The target is RimI from Pseudomonadota, the bacterial enzyme that acetylates the N-terminus of ribosomal protein S18. The site considered here is a surface formed by parts of two helices and the strands and loops beside them.

Target sequence: MNTLTRHTGAHVREAVIGELVAVQALYAELRPDDPVLAPEDASRLWRGIVDNPYACVVVAEVSGQLGATCMLATIPNLASGGRRIGIVEHVITASAFRRRGFARQVLRHALSLAWAQGCCKVLLLSGVAREEAHGLYESVGFRGDVERGFVAKPAPVTIVRPHTPEQPA

The starting design is a helical minibinder of 72 residues: MTNAQLLKSRFLNKIAAMRKHRSNAETLKAIRQSIDATEGAKFVSEDKEGSQRVLDFLRAAEARVQARKDAE

Modelled complex:
């Protein structure tokens, strides 16, 4: 039992305060065009996440390296008997660690944390064309055929120059 | 692992980490937030006794860190 854990499995746990840079590196694989946070801002945001009992970043660690991660947040709810609602974001597997079940393991752990907090459901959105990711989510109990997800984003800023007629956005 | 055991393990690890890297005042604030979260979990829990044990653990941790802060 212990020998198999030492040689084959990931250690699935919440990320610790000292792992900011490692978590940022995983995020950059999925989001290479994100603006770079100043170190002070990143540290403040990370501390707020790590200290927040209603948020967690779950990681799968192998030999000191983070192979996969996801983030769980839960929000309060007056419906469903007062049970919270969980939201999962940033499901990421490092390219070197893909297809080893690590993403499945971090998702299962995040769901366990959500159920321990009394959540009545956990929500996750995925791009409609990402069939491999959908299979992963279904393998841990998500269903993509129960509700339709909608995404809204802020409007782009339309810049109108004072000396010229309006430009199309 | 039961839901109560998972919550206890989670908060034990957070408190231990904070004692290494945070002031006593910051640690107390986070413990109190965890107490609030655990009271919420207990409210809807099937195992209220397990949730109460987590609260008892957090209150003991709060008392210890408060004593350390008072000694500063």
């Amino acid at each position: 039992m212990n020998t198999l854990t030492r040689h084959t499995g990931a250690h699935v746990r919440e990320a610790v305060i000292g792992e900011l840079v490692a978590v940022q590196a995983l995020y950059a694989e999925l989001r290479p065009d994100d603006p770079v946070l100043a170190p002070e801002d990143a540290s403040r945001l990370w501390r707020g996440i790590v200290d927040n009992p209603y948020a967690c970043v779950v990681v799968a660690e192998v030999s000191g390296q983070l192979g996969a991660t996801c983030m769980l947040a839960t929000i309060p709810n007056l419906a469903s008997g007062g049970r919270r609602i969980g939201i999962v974001e940033h499901v990421i597997t490092a390219s070197a660690f893909r297809r080893r079940g690590f993403a499945r393991q971090v998702l299962r752990h995040a769901l366990s944390l959500a159920w321990a907090q009394g959540c009545c459901k956990v929500l996750l959105l995925s791009g409609v064309a990402r069939e491999e990711a959908h299979g992963l989510y279904e393998s841990v109990g998500f269903r993509g055929d129960v509700e339709r997800g909608f995404v809204a984003k802020p409007a782009p800023v339309t810049i109108v120059r004072p000396h010229t007629p309006e430009q199309p956005a | 692992m039961t839901n109560a055991q998972l919550l206890k393990s989670r908060f034990l690890n957070k408190i231990a980490a904070m004692r290494k890297h945070r002031s006593n005042a910051e640690t107390l604030k986070a413990i109190r937030q965890s107490i609030d979260a655990t009271e919420g979990a207990k409210f809807v829990s099937e195992d209220k006794e397990g949730s109460q044990r987590v609260l008892d653990f957090l209150r003991a941790a709060e008392a210890r860190v408060q004593a350390r802060k008072d000694a500063e």

All structures and binding effects here are predicted rather than measured, and they may be mistaken. Each design makes one edit to the reference, meaning the best design so far, and is compared with it.

The first design makes the edit A37L in the binder's second helix. The starting design cannot be placed reliably on the target, so Ala37 has no contacts to describe. As I read the prediction, A37L is a large gain for binding. The binder now takes up a defined position, with Leu37 against the target's Tyr54, Arg84 and Gln117. Leucine probably reaches an aromatic ring and neighbouring side-chain carbons that alanine's methyl group is too short to cover. This design becomes the reference.

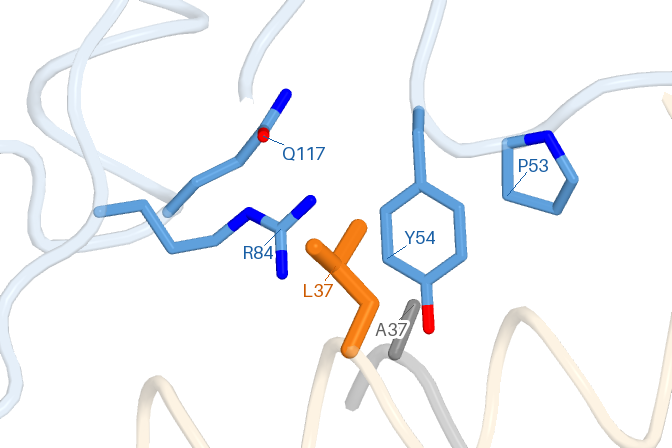
Close-up of A37L, with the old side chain in gray, the new one in orange and target residues Pro53, Tyr54, Arg84 and Gln117 in blue. Each close-up shows one of several predicted models, with close polar atoms joined by dashes; only those that persist from model to model count as bonds in the text.

Next is R10T, in the first helix. Binder Arg10 lies against the target's Glu14 and Pro53, forms a salt bridge with Glu14, and hydrogen-bonds to the backbone of Pro53 and Ala55. In the model, R10T renders the binder less sticky toward the target, so Arg10 stays. Thr10 makes only a hydrogen bond to Glu14, and is likely too short to reach the backbone beyond. Binder Lys14 picks up contacts with target Asn52, Pro53 and Ala55, apparently without making up the difference.

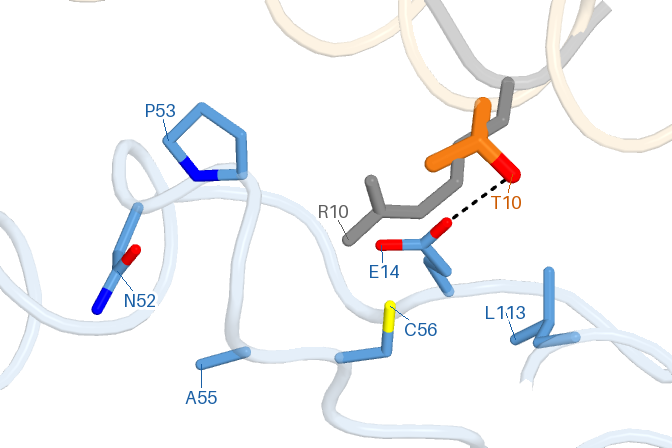
Close-up of R10T with target residues Glu14, Asn52, Pro53, Ala55, Cys56 and Leu113.

N3P changes the start of the first helix, where binder Asn3 rests on target Ala116. Set against the reference, this design's predicted binding is judged equivalent, and the edit is not kept. Pro3 rests on the same alanine. Proline often disrupts helices, but it is usually tolerated in the first turn, which may be why it costs nothing evident here.

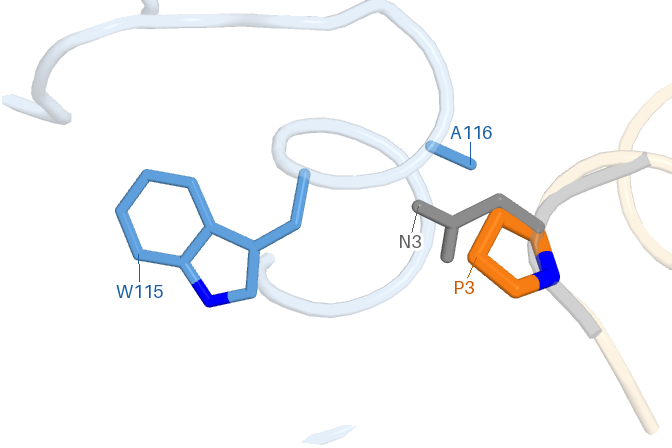
Close-up of N3P with target residues Trp115 and Ala116.

M18V lies farther along that helix, where binder Met18 sits against target Asp51. If the binder undergoes this edit, its complex is expected to form far less readily, so Met18 stays. Val18 only grazes Asp51, and binder Arg22 stops packing there too, although binder Lys14 and Leu37 gain contacts around target Pro53. A short, branched side chain probably cannot reproduce methionine's flexible reach.

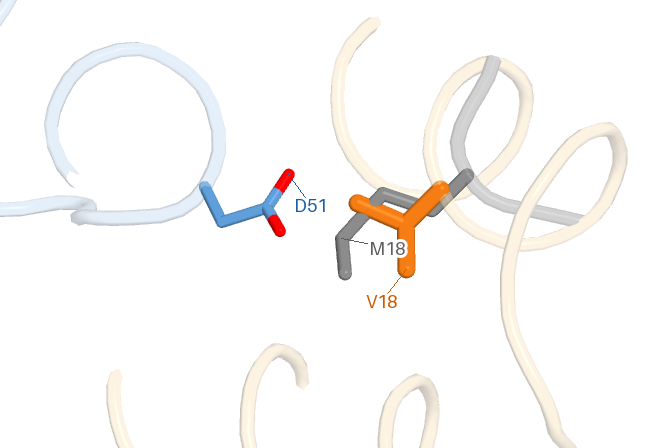
Close-up of M18V with target residue Asp51.

A17E changes the neighbouring binder residue, Ala17, which has no lasting contact with the target. I take the computed result to be a gain for binding. Glu17 now lies against target Val16. No salt bridge appears, so the benefit may come from the longer side chain's carbons meeting the valine more than from its charge. The reference now carries A37L and A17E.

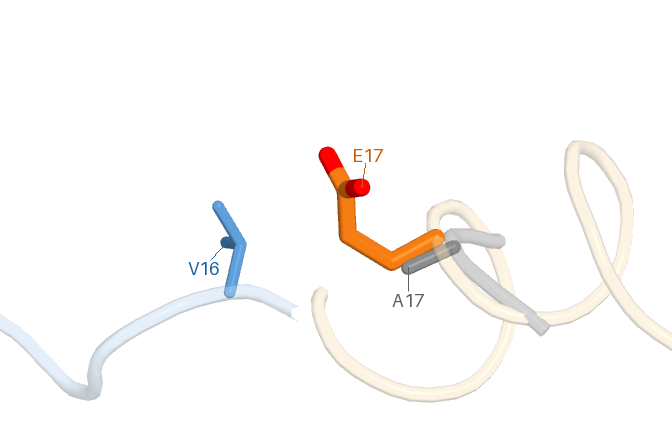
Close-up of A17E with target residue Val16.

R10Y returns to binder Arg10, with its salt bridge to target Glu14 and its hydrogen bonds to the backbone of Pro53 and Ala55. As modelled, the edit leaves the binder about as sticky as before, and the reference is unchanged. Tyr10 keeps both backbone bonds and lies against target Glu14, Pro53, Cys56 and Leu113. Binder Lys14 gains hydrogen bonds to the target backbone, while binder Arg22 leaves target Ile17. The broader packing and added bonds plausibly offset the lost salt bridge.

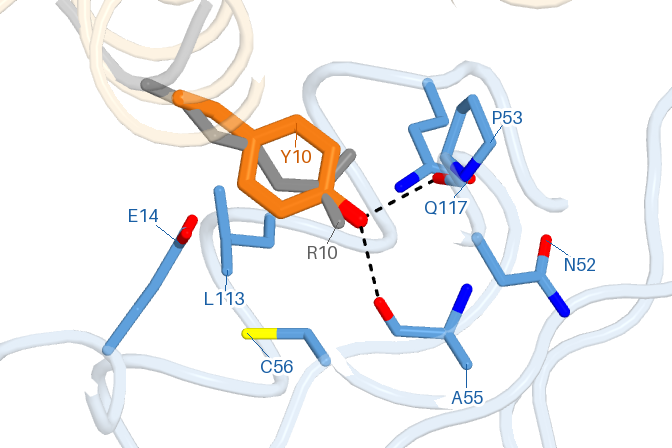
Close-up of R10Y with target residues including Glu14, Pro53, Ala55, Cys56 and Leu113.

M18H puts a polar ring where binder Met18 meets target Asp51. Compared with the reference, its computed binding is far worse, and the edit is dropped. The model no longer settles on a placement for the binder, so there are no new contacts to interpret. Taken with valine, histidine suggests that this position suits a long, flexible, nonpolar side chain.

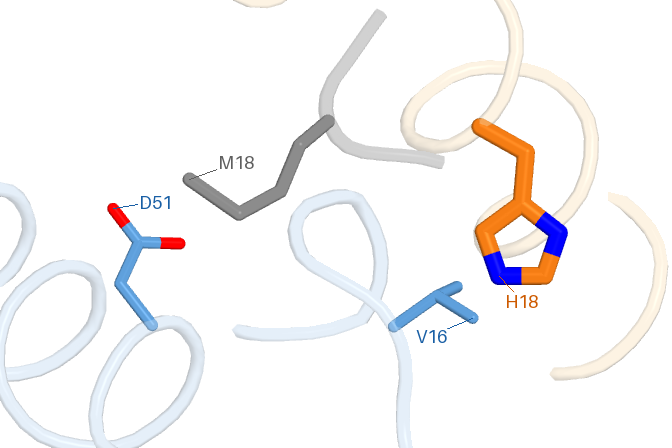
Close-up of M18H, laid onto the earlier design's pose, with target residues Val16 and Asp51.

N3M replaces binder Asn3, which touches target Ala116, with a longer, nonpolar residue. With this edit, the complex is predicted to form far less readily, so Asn3 remains. Again no reliable binding arrangement emerges. Methionine might suit the start of this helix less well than asparagine or proline, but the contacts do not explain so large a loss.

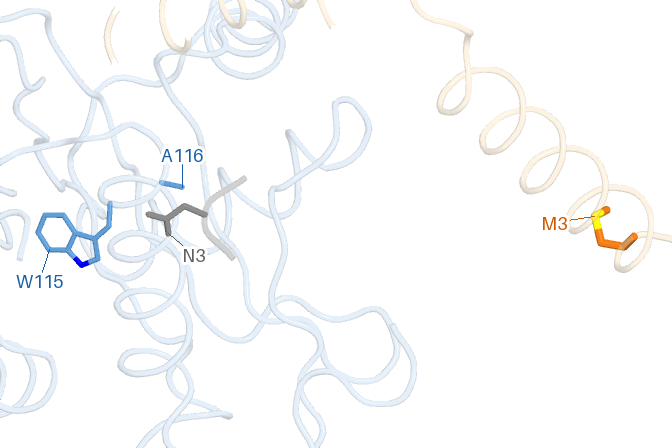
Close-up of N3M, laid onto the earlier design's pose, with target residues Trp115 and Ala116.

S51Y moves to the third helix, where binder Ser51 makes no consistent contact with the target. The way I see it, S51Y is a predicted gain for binding. Tyr51 hydrogen-bonds to the backbone of target Ala116, and binder Leu37 gains a backbone hydrogen bond to target Tyr54. Serine and tyrosine both carry a hydroxyl, but the ring holds it much farther out, which probably lets it span the gap. S51Y joins A37L and A17E in the reference.

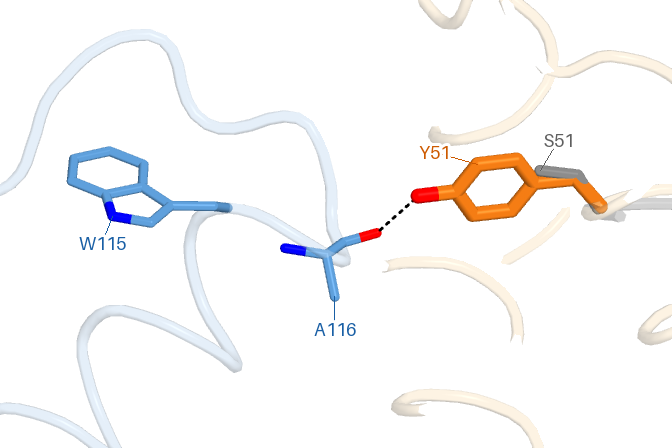
Close-up of S51Y with target residues Trp115 and Ala116.

N13H alters binder Asn13, a first-helix residue with no regular partner on the target. In the prediction, it makes the binder neither noticeably more nor less sticky, and it is not carried forward. His13 finds no partner either, so the interface probably senses little of the exchange.

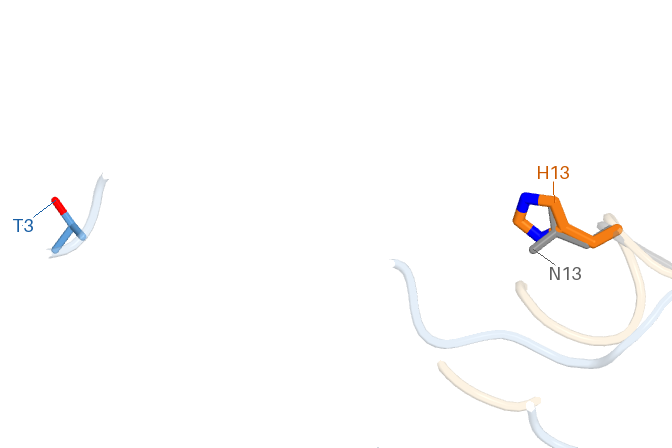
Close-up of N13H with target residue Thr3.

N3H tries another replacement for binder Asn3 beside target Ala116. Weighed against the reference, its modelled binding comes out about equal, and Asn3 is retained. His3 touches target Trp115 as well as Ala116. An added contact need not improve a design, and this one may be too peripheral to matter.

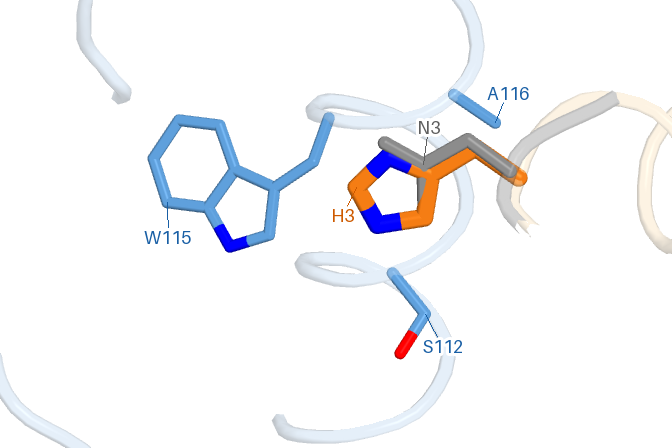
Close-up of N3H with target residues Ser112, Trp115 and Ala116.

D36A shortens binder Asp36, which hydrogen-bonds from the second helix to target Tyr54. After this edit, the complex is expected to form about as readily, so the reference stands. Ala36 loses the bond and only brushes the tyrosine. Polar groups give up bonds to water in order to pair with each other, so the original bond may have brought little net benefit.

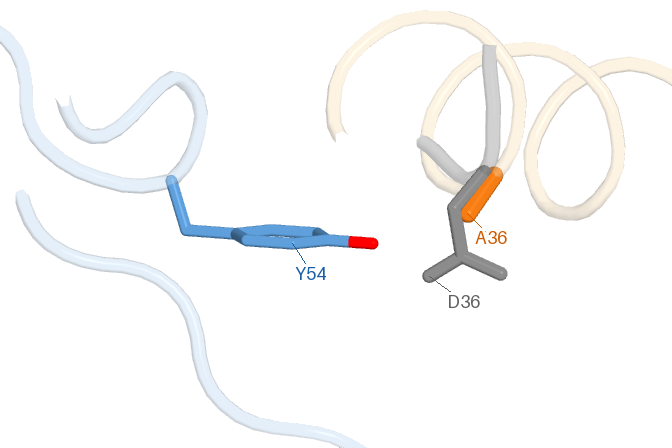
Close-up of D36A with target residue Tyr54.

S9L places a larger, nonpolar side chain in the first helix, where binder Ser9 has no persistent target contact. To my eye, the prediction makes S9L a non-event for binding, and it is set aside. Leu9 does not engage the target either. Extra nonpolar surface presumably helps only where it has something to lie against.

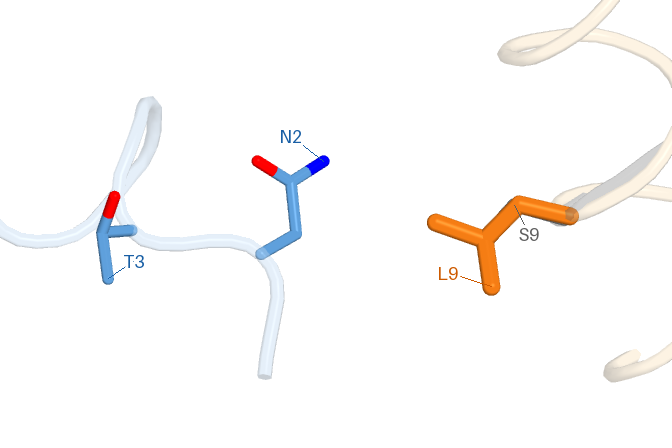
Close-up of S9L with target residues Asn2 and Thr3.

F11V removes the aromatic ring of binder Phe11, a first-helix residue that only skims target Pro53. In the model, it renders the binder far less sticky, so Phe11 stays. Valine makes no lasting target contact. Binder Leu37 loses its contact with target Pro53 and its backbone bond to Tyr54, and binder Leu7 leaves target Ala116, though binder Leu6 and Lys14 gain contacts. These scattered changes suggest that the ring supports the arrangement of the binder's helices.

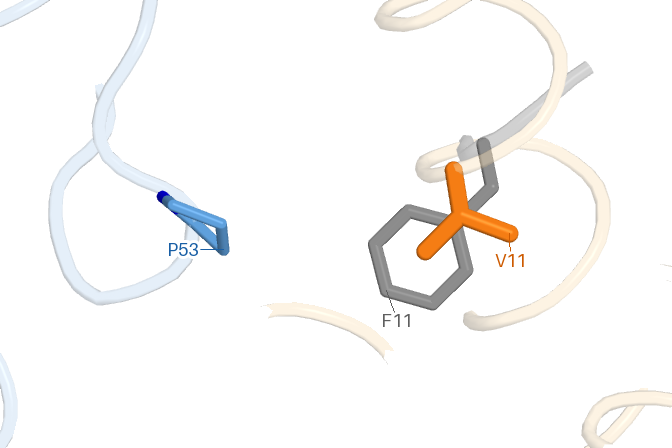
Close-up of F11V with target residue Pro53.

R10H substitutes histidine for binder Arg10, which links target Glu14 with the backbone of Pro53 and Ala55. Judged against the reference, its predicted binding is far worse, and Arg10 is kept. His10 touches target Glu14 and Leu113 and hydrogen-bonds to Glu14 and the Pro53 backbone, but misses Ala55. Binder Lys14 trades its salt bridge with target Glu14 for contacts with Ile49, Val50 and Asn52, while binder Gln33 and Leu37 come away from target Pro53. Like threonine, histidine probably lacks the reach to make both backbone bonds. Its own contacts do not explain why its loss is the larger one, though the disturbance elsewhere may contribute.

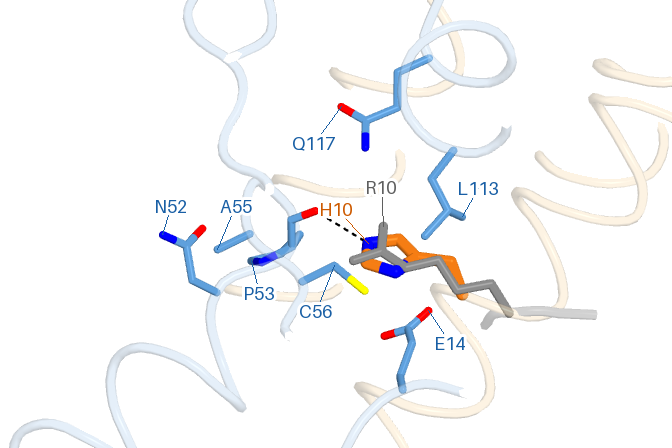
Close-up of R10H with target residues including Glu14, Pro53, Ala55 and Leu113.

The best design of the series carries A37L, A17E and S51Y. It is predicted to bind far better than the start, and its interface is modelled with confidence.

Its sequence: MTNAQLLKSRFLNKIAEMRKHRSNAETLKAIRQSIDLTEGAKFVSEDKEGYQRVLDFLRAAEARVQARKDAE

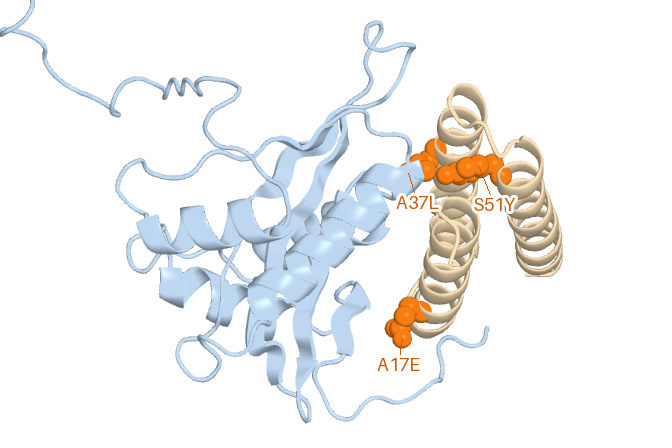
The whole final complex, with the target in pale blue, the binder in pale orange and the side chains that differ from the start as orange spheres.

For this target, the predictions favor side chains long enough to reach its surface and exposed backbone. Binder position 37 does best with a nonpolar residue such as leucine against target Pro53, Tyr54 and Gln117. Position 10 suits arginine or tyrosine, each able to hydrogen-bond to the backbone of both target Pro53 and Ala55. The binder is also well served by a flexible Met18 against target Asp51, Glu17 against target Val16, and the far-reaching hydroxyl of Tyr51 at the backbone of target Ala116. The bulky Phe11 is worth keeping, probably as internal support.

The predictions disfavor alanine at binder position 37, threonine or histidine at 10, valine or histidine at 18, and valine at 11. Position 3 accepts asparagine, proline or histidine but not methionine, while the edits tried at 9, 13 and 36 make little difference to computed binding.